Replacing residues in a nanobody against the UPF0102 protein KDA11_01125

The target is KDA11_01125, a UPF0102 family protein from an unclassified Candidatus Saccharibacteria bacterium. The site combines a protruding loop with a nearby helical surface. All structures and binding effects here are computed estimates, untested by experiment.

Target sequence: MTNYSIGRYAEQVASEYLMNNGYKIVDRNWRTRWCEIDIVAHKNNCLYFCEVKYRKNTNHGHGLEYITKNKITKMQLSAELWVNTYSYEGDYSLSAISISGDNFILDSFIQSIT

Starting nanobody: QVQLVESGGGLVQAGDSLRLSCAASGRLDRIVAMGWFRQAPGKERERVASIFPRADVTDYADSVKGRFTISRDNAKRTLYLQMNTLKPEDTAVYYCAADDRGGETYWGQGTQVTVSS

Here is the predicted structure of the unmutated complex.
Amino acid sequence: MTNYSIGRYAEQVASEYLMNNGYKIVDRNWRTRWCEIDIVAHKNNCLYFCEVKYRKNTNHGHGLEYITKNKITKMQLSAELWVNTYSYEGDYSLSAISISGDNFILDSFIQSIT
Amino acid sequence: QVQLVESGGGLVQAGDSLRLSCAASGRLDRIVAMGWFRQAPGKERERVASIFPRADVTDYADSVKGRFTISRDNAKRTLYLQMNTLKPEDTAVYYCAADDRGGETYWGQGTQVTVSS
Repeated sequence: MTNYSIGRYAEQVASEYLMNNGYKIVDRNWRTRWCEIDIVAHKNNCLYFCEVKYRKNTNHGHGLEYITKNKITKMQLSAELWVNTYSYEGDYSLSAISISGDNFILDSFIQSIT
Repeated sequence: QVQLVESGGGLVQAGDSLRLSCAASGRLDRIVAMGWFRQAPGKERERVASIFPRADVTDYADSVKGRFTISRDNAKRTLYLQMNTLKPEDTAVYYCAADDRGGETYWGQGTQVTVSS
């Protein structure tokens, strides 16, 4: 399986997890010349801009330790660009999903990382 | 309603440094992203570096990470690209670009950078 198809499958697994947990998927793989967003999901009048990370091995904690202050700020700006593009004025949050291993097991889902 | 004018391109040797400037004018208060793109002959235009003014966050293409630095001078309304350790593969026309909150994209005319071996 190529790195491209691994990433695509991890995003599919994340999307199915979200739908099974009451989220409606609003957008996927939103790309601009500046940034990209893996998944935009909606639940309870709130949007969740979700980053999906895949790793082959689970060597550390919950697999989301890579989320630095700079990464959070970049995710925030990507979300702001999305909401401006589609004129969304409601609440939103930044979310993250970690998936790992050959069986694509969900390690963690953080609904709000701020 | 936004005009972008690039300058600072030229012919240099591999390993040299060069600084590009992008002078911006017009309605800048709605700009949500700015950056540099480049287009080599026969290739598609690719993103080189981005800056998101509200949070002072930058991002770089892998091919230039560690060698190029994007920066802004708000007082002069100028965007910069410092290019160090230039390689022949960096040869391209470099464009300044900006997006506003309404989804409009503004491009400069481009400045040629040529890096000889």

Numbering is sequential along each chain, rather than by an antibody scheme. At the start, binder A33, F37, S50, F52, A97 and D99 surround the target's loop residue W34. Binder D99, R54 and D59 form salt bridges with target R33, E80 and K74, respectively. Each trial makes replacements in the binder and is compared with the parent sequence, the best design so far.

Trial 1 makes V32T, A33M, G35L and A98M. By the model's reckoning, this variant is a weaker binder than the parent sequence. No reliable complex emerges. Binder A33, G35 and A98 are small residues near target W34, so enlarging them together may crowd it.

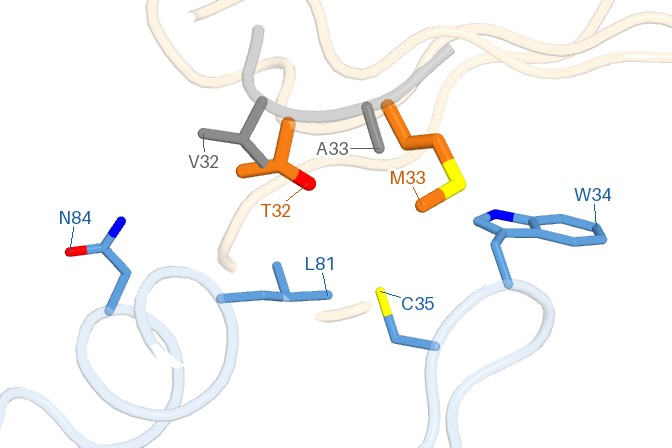
V32T and A33M near target W34, C35, L81 and N84, with old side chains gray, new ones orange and target residues blue. These views use one predicted model apiece and draw its polar contacts as dashes; a bond that most other predictions lack is treated as absent in the text.

Trial 2 makes S50M and D99L. Relative to the parent sequence, the pair strengthens the predicted association. Binder M50 rests against target W34, as serine did. Leucine at 99 gives up the salt bridge to target R33 and a hydrogen bond to W34, but touches W34, L77 and L81, suggesting that this nonpolar patch suits a hydrocarbon side chain. The pose shifts, and binder R47 gains hydrogen bonds to the target loop's backbone. Both replacements carry forward.

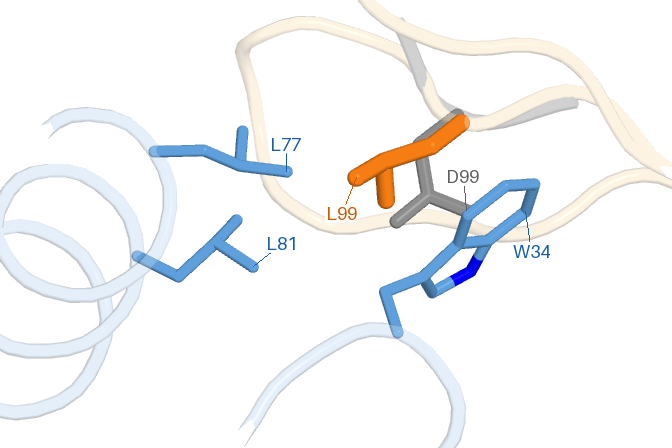
D99L with target W34, L77 and L81, the old binder overlaid on the new pose.

Trial 3 makes G35S, A97S and L99Y. The predicted verdict on binding is unfavorable. The nanobody docks differently: neither serine holds a steady contact, and binder Y99 lies against target Y86. Added polarity and bulk around target W34 may disrupt its enclosure.

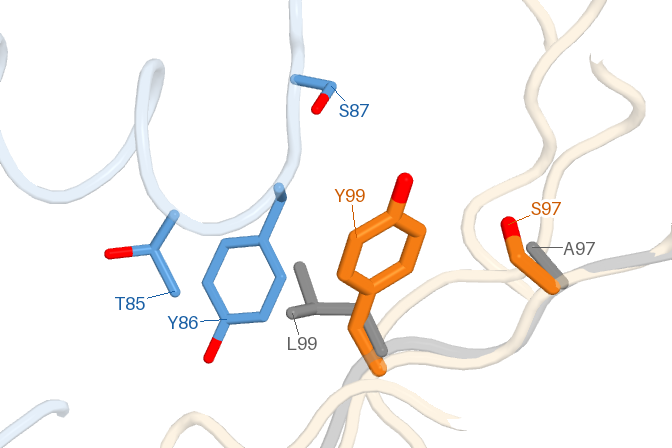
L99Y and A97S with target T85, Y86 and S87, the old binder overlaid on the new pose.

Trial 4 makes V57I and R101F. The short version: binding is expected to worsen. Isoleucine keeps valine's contacts with target N70 and T73, while phenylalanine only grazes target E80. Binder L99 loses touch with target L77, but the contacts offer no clear explanation.

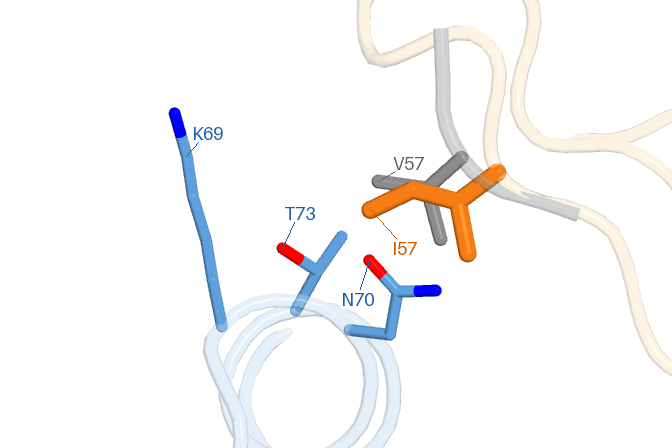
V57I beside target K69, N70 and T73.

Trial 5 makes G102R and G103S. These replacements in the binder's CDR3 leave predicted binding about as it is. Position 102 keeps its backbone hydrogen bond to target N84, which needs no particular side chain. Serine adds another bond to N84, perhaps worth little where water competes. The parent sequence stays.

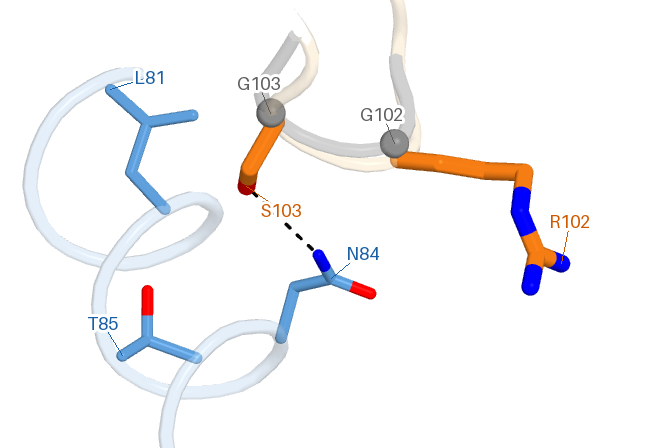
G103S and G102R near target L81, N84 and T85.

Trial 6 makes A55Y, V57T and A98W. By the model's reckoning, the variant binds about as well as the parent sequence. Tyrosine covers target T73 and hydrogen-bonds to E80, while tryptophan hardly reaches target W34. Binder T57 lacks valine's contact with target N70, and binder F52 and L99 each lose a contact. Gains and losses may cancel, and nothing is kept.

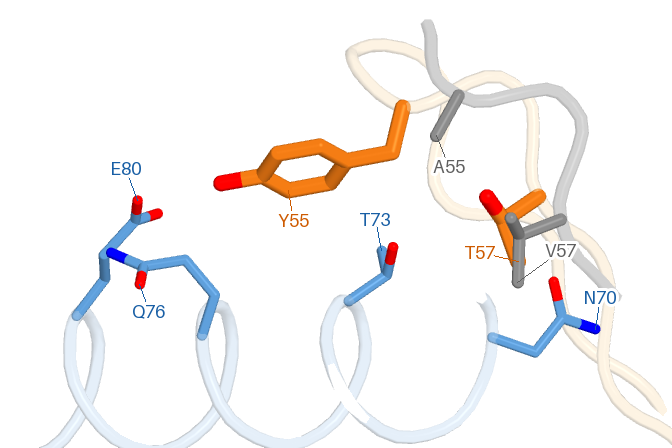
V57T and A55Y with target N70, T73, Q76 and E80.

Trial 7 makes F52D, V57A and L99I. Relative to the parent sequence, they greatly weaken the predicted association. The model finds no dependable placement. Binder F52 and V57 cover target N70, T73, K74 and L77 in the parent, so removing their nonpolar bulk is a plausible cause. Isoleucine's earlier branching may also fit poorly at 99.

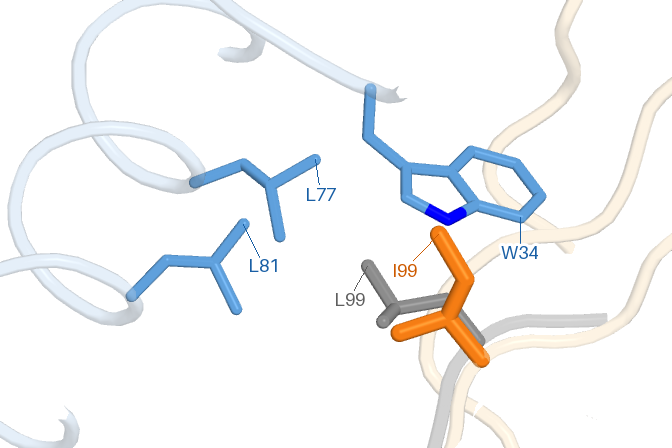
L99I near target W34, L77 and L81, the variant overlaid on the earlier pose.

Trial 8 makes M50S, F52W and A55G. Here the computed verdict is favorable. Where phenylalanine touched target T73, K74 and L77, the larger tryptophan spans W34, C35 and L77, linking loop and helix. Binder S50 still meets target W34, and binder R54 pairs with target E80 and leans on L77. The broader ring may help, though it is not tested alone. All three replacements enter the parent sequence.

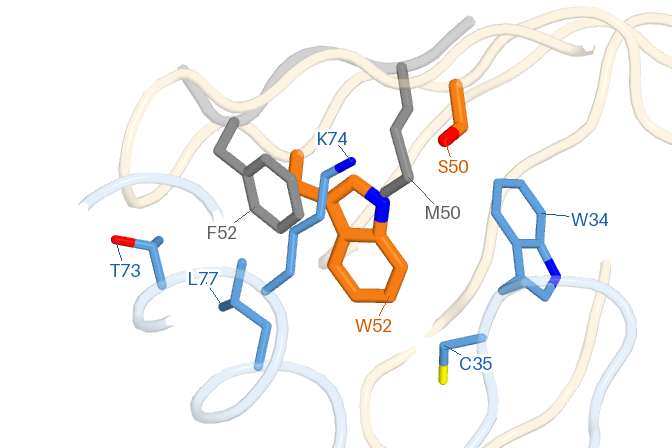
F52W and M50S with target W34, C35, T73, K74 and L77.

Trial 9 makes G35A and A98T. In short, the prediction is worse binding. Alanine now presses on target W34, while threonine remains at its fringe. Binder R47 gains contact with that ring and binder S50 loses it, so even one added methyl group may nudge W34 out of place.

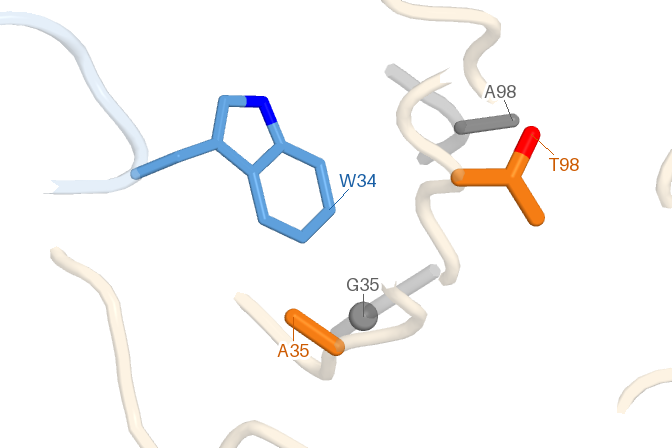
G35A and A98T beside target W34.

Trial 10 makes L99S and R101I. This pair in the binder sharply weakens predicted binding. Serine hydrogen-bonds to target W34 but no longer reaches L81, and binder T105 moves from target W34 to R33. Isoleucine gains packing and a backbone hydrogen bond with target N84. The new polar contacts apparently cannot make up for leucine's nonpolar surface.

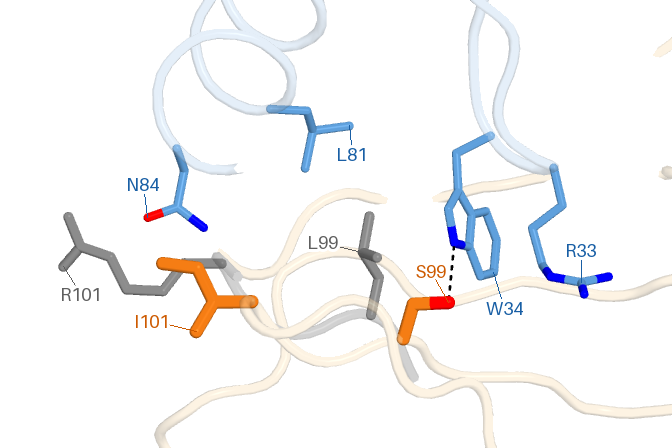
L99S and R101I with target R33, W34, L81 and N84.

Trial 11 makes P53L and V57I. By the model's reckoning, this variant is a stronger binder than the parent sequence. Isoleucine touches target T73 and K74, as valine did, position 53 has no steady contact before or after, and binder W52 slips off target W34. The contacts do not explain the gain, though removing proline may let CDR2 settle differently. Both replacements are kept.

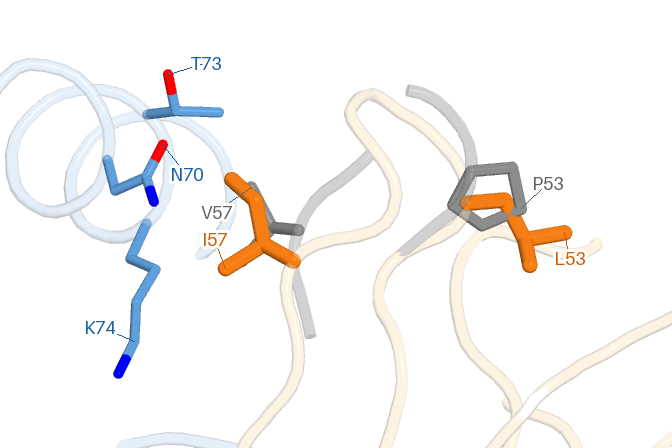
V57I and P53L near target N70, T73 and K74.

Trial 12 makes S50M, G55A, G102R and G103S. Relative to the parent sequence, the set strengthens the modeled association. Binder M50 lies against target W34, and A55 brushes target T73 and L77. Where two glycines made only slight contact, R102 now packs against target N84 and hydrogen-bonds to its backbone and to S87, while S103 touches target L81 and T85 and hydrogen-bonds to T85. That pair was neutral in trial 5, so any benefit from it seems to depend on the surrounding sequence. All four carry forward.

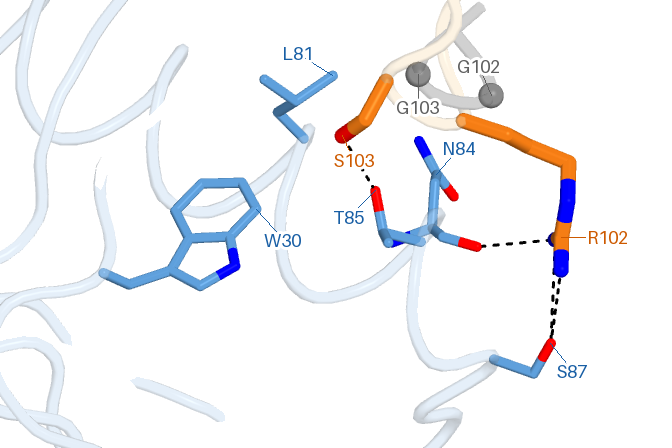
G102R and G103S with target W30, L81, N84, T85 and S87.

Trial 13 makes A33T, I57L, D59T and T105Y. The predicted verdict is strongly unfavorable. The nanobody adopts another pose, with the new residues meeting target Y86, H42, Y88 and S87, respectively. Removing binder D59's salt bridge to target K74 while enlarging two neighbors of target W34 may undo the original fit.

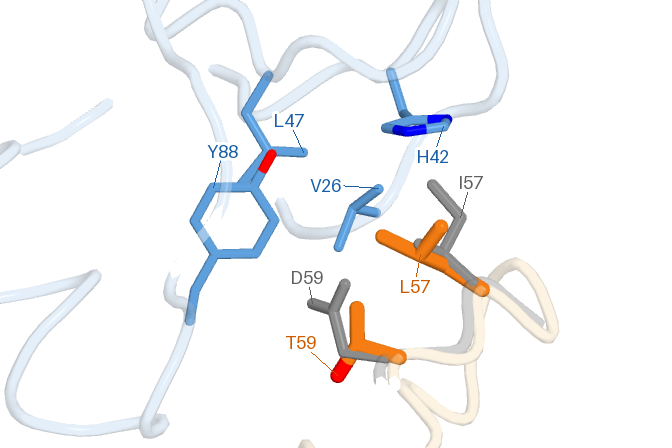
I57L and D59T with target V26, H42, L47 and Y88, the old binder overlaid on the new pose.

Trial 14 makes G35L and L99F. The short version: far worse binding is expected. No convincing complex forms. Both replacements add bulk beside target W34, where there is probably too little room, however compatible the nonpolar chemistry.

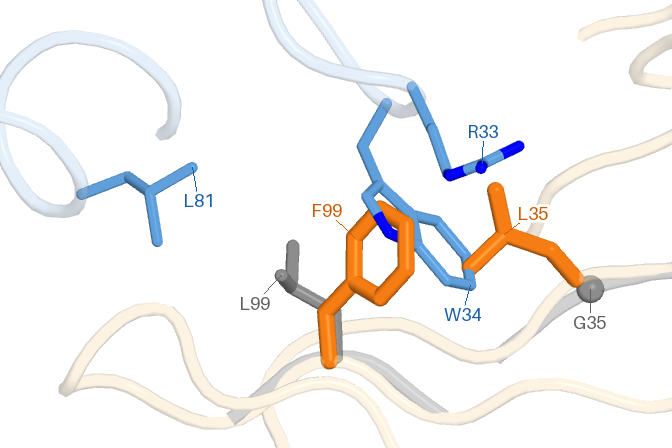
L99F and G35L near target R33, W34 and L81, the variant overlaid on the earlier pose.

Trial 15 makes R102Q and S103I. These CDR3 replacements greatly weaken predicted binding. The shorter glutamine loses arginine's hold on target N84 and S87. Isoleucine still touches target L81 but, lacking a hydroxyl, forfeits the hydrogen bond to T85. This polar edge of the site seems to need hydrogen-bonding groups with the right reach.

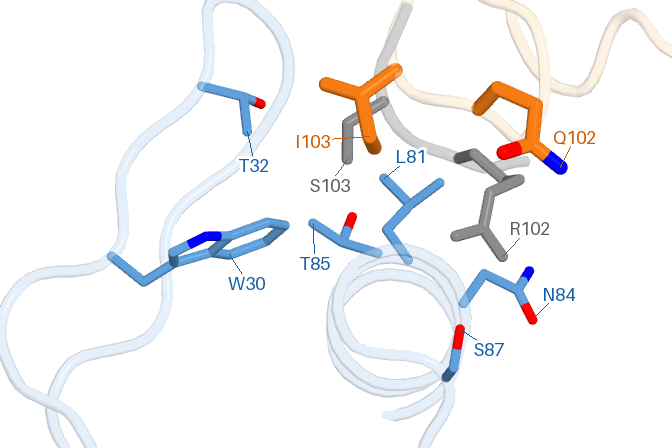
S103I and R102Q with target W30, T32, L81, N84, T85 and S87.

Trial 16 makes G35D and R101G. By the model's reckoning, the variant is a much weaker binder than the parent sequence. Its placement cannot be trusted. Aspartate would put a charge beside target W34, and glycine may loosen CDR3, although binder R101 only skims target L81, N84 and T85.

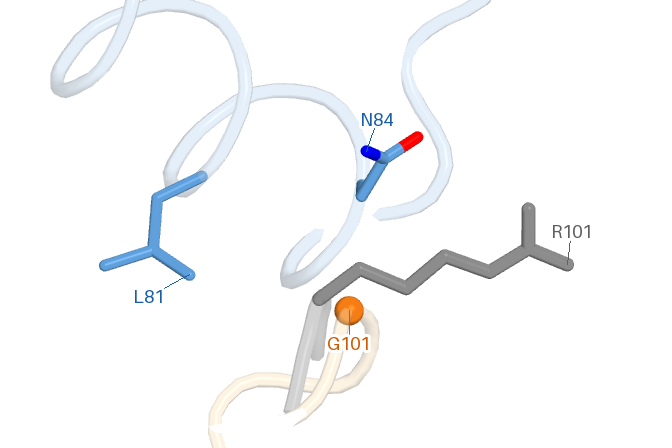
R101G near target L81 and N84, the variant overlaid on the earlier pose.

Trial 17 makes W52D, I57A, T58Y and T105D. Relative to the parent sequence, they severely weaken the predicted association. Binder D52 and A57 touch only target T73, giving up C35, L77, N70 and K74. Tyrosine adds a backbone hydrogen bond to target N70, and D105 keeps a hydrogen bond to target W34 without threonine's packing. Binder R102 also loses its hydrogen bonds. As in trial 7, stripping nonpolar surface from CDR2 is a plausible cause.

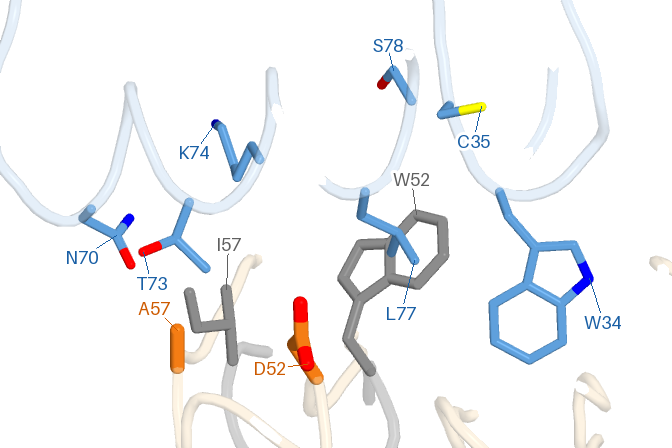
W52D and I57A with target W34, C35, N70, T73, K74, L77 and S78.

The best design comes from trial 12 and differs from the start by S50M, F52W, P53L, V57I, D99L, G102R and G103S. It is predicted to bind far better than the starting nanobody, with a confidently modeled interface.

Final nanobody: QVQLVESGGGLVQAGDSLRLSCAASGRLDRIVAMGWFRQAPGKERERVAMIWLRADITDYADSVKGRFTISRDNAKRTLYLQMNTLKPEDTAVYYCAALDRRSETYWGQGTQVTVSS

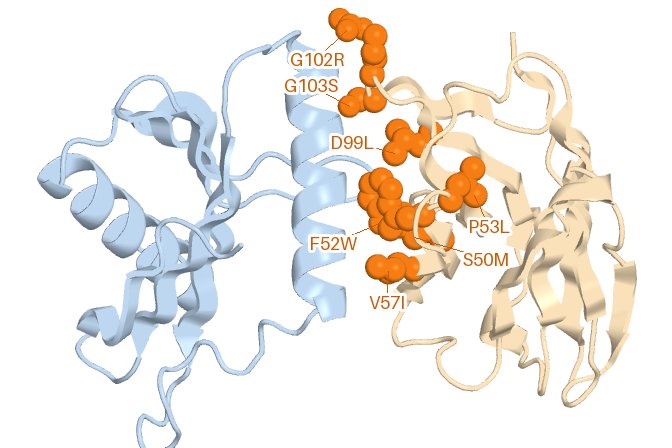
The final complex, with the target pale blue, the binder pale orange and side chains that differ from the start as orange spheres.

The predictions favor a snug, mostly nonpolar pocket for target W34, built from binder A33, F37, A97, L99, T105 and either methionine or serine at 50. They favor leucine at binder 99, reaching target L81, a large aromatic at 52 over target L77, and isoleucine or valine at 57 along the helix. Polar groups suit the rim: binder R54 and D59 pair with target E80 and K74, binder R47 bonds to the target loop's backbone, and binder R102 and S103 engage target N84, T85 and S87.

The changes to avoid are any side chain at binder 35, aromatic or small polar residues at 99, aspartate at 52 with alanine at 57, and loss of the hydrogen bonds from 102 and 103. Because every trial changes several residues, these preferences are inferred from combinations.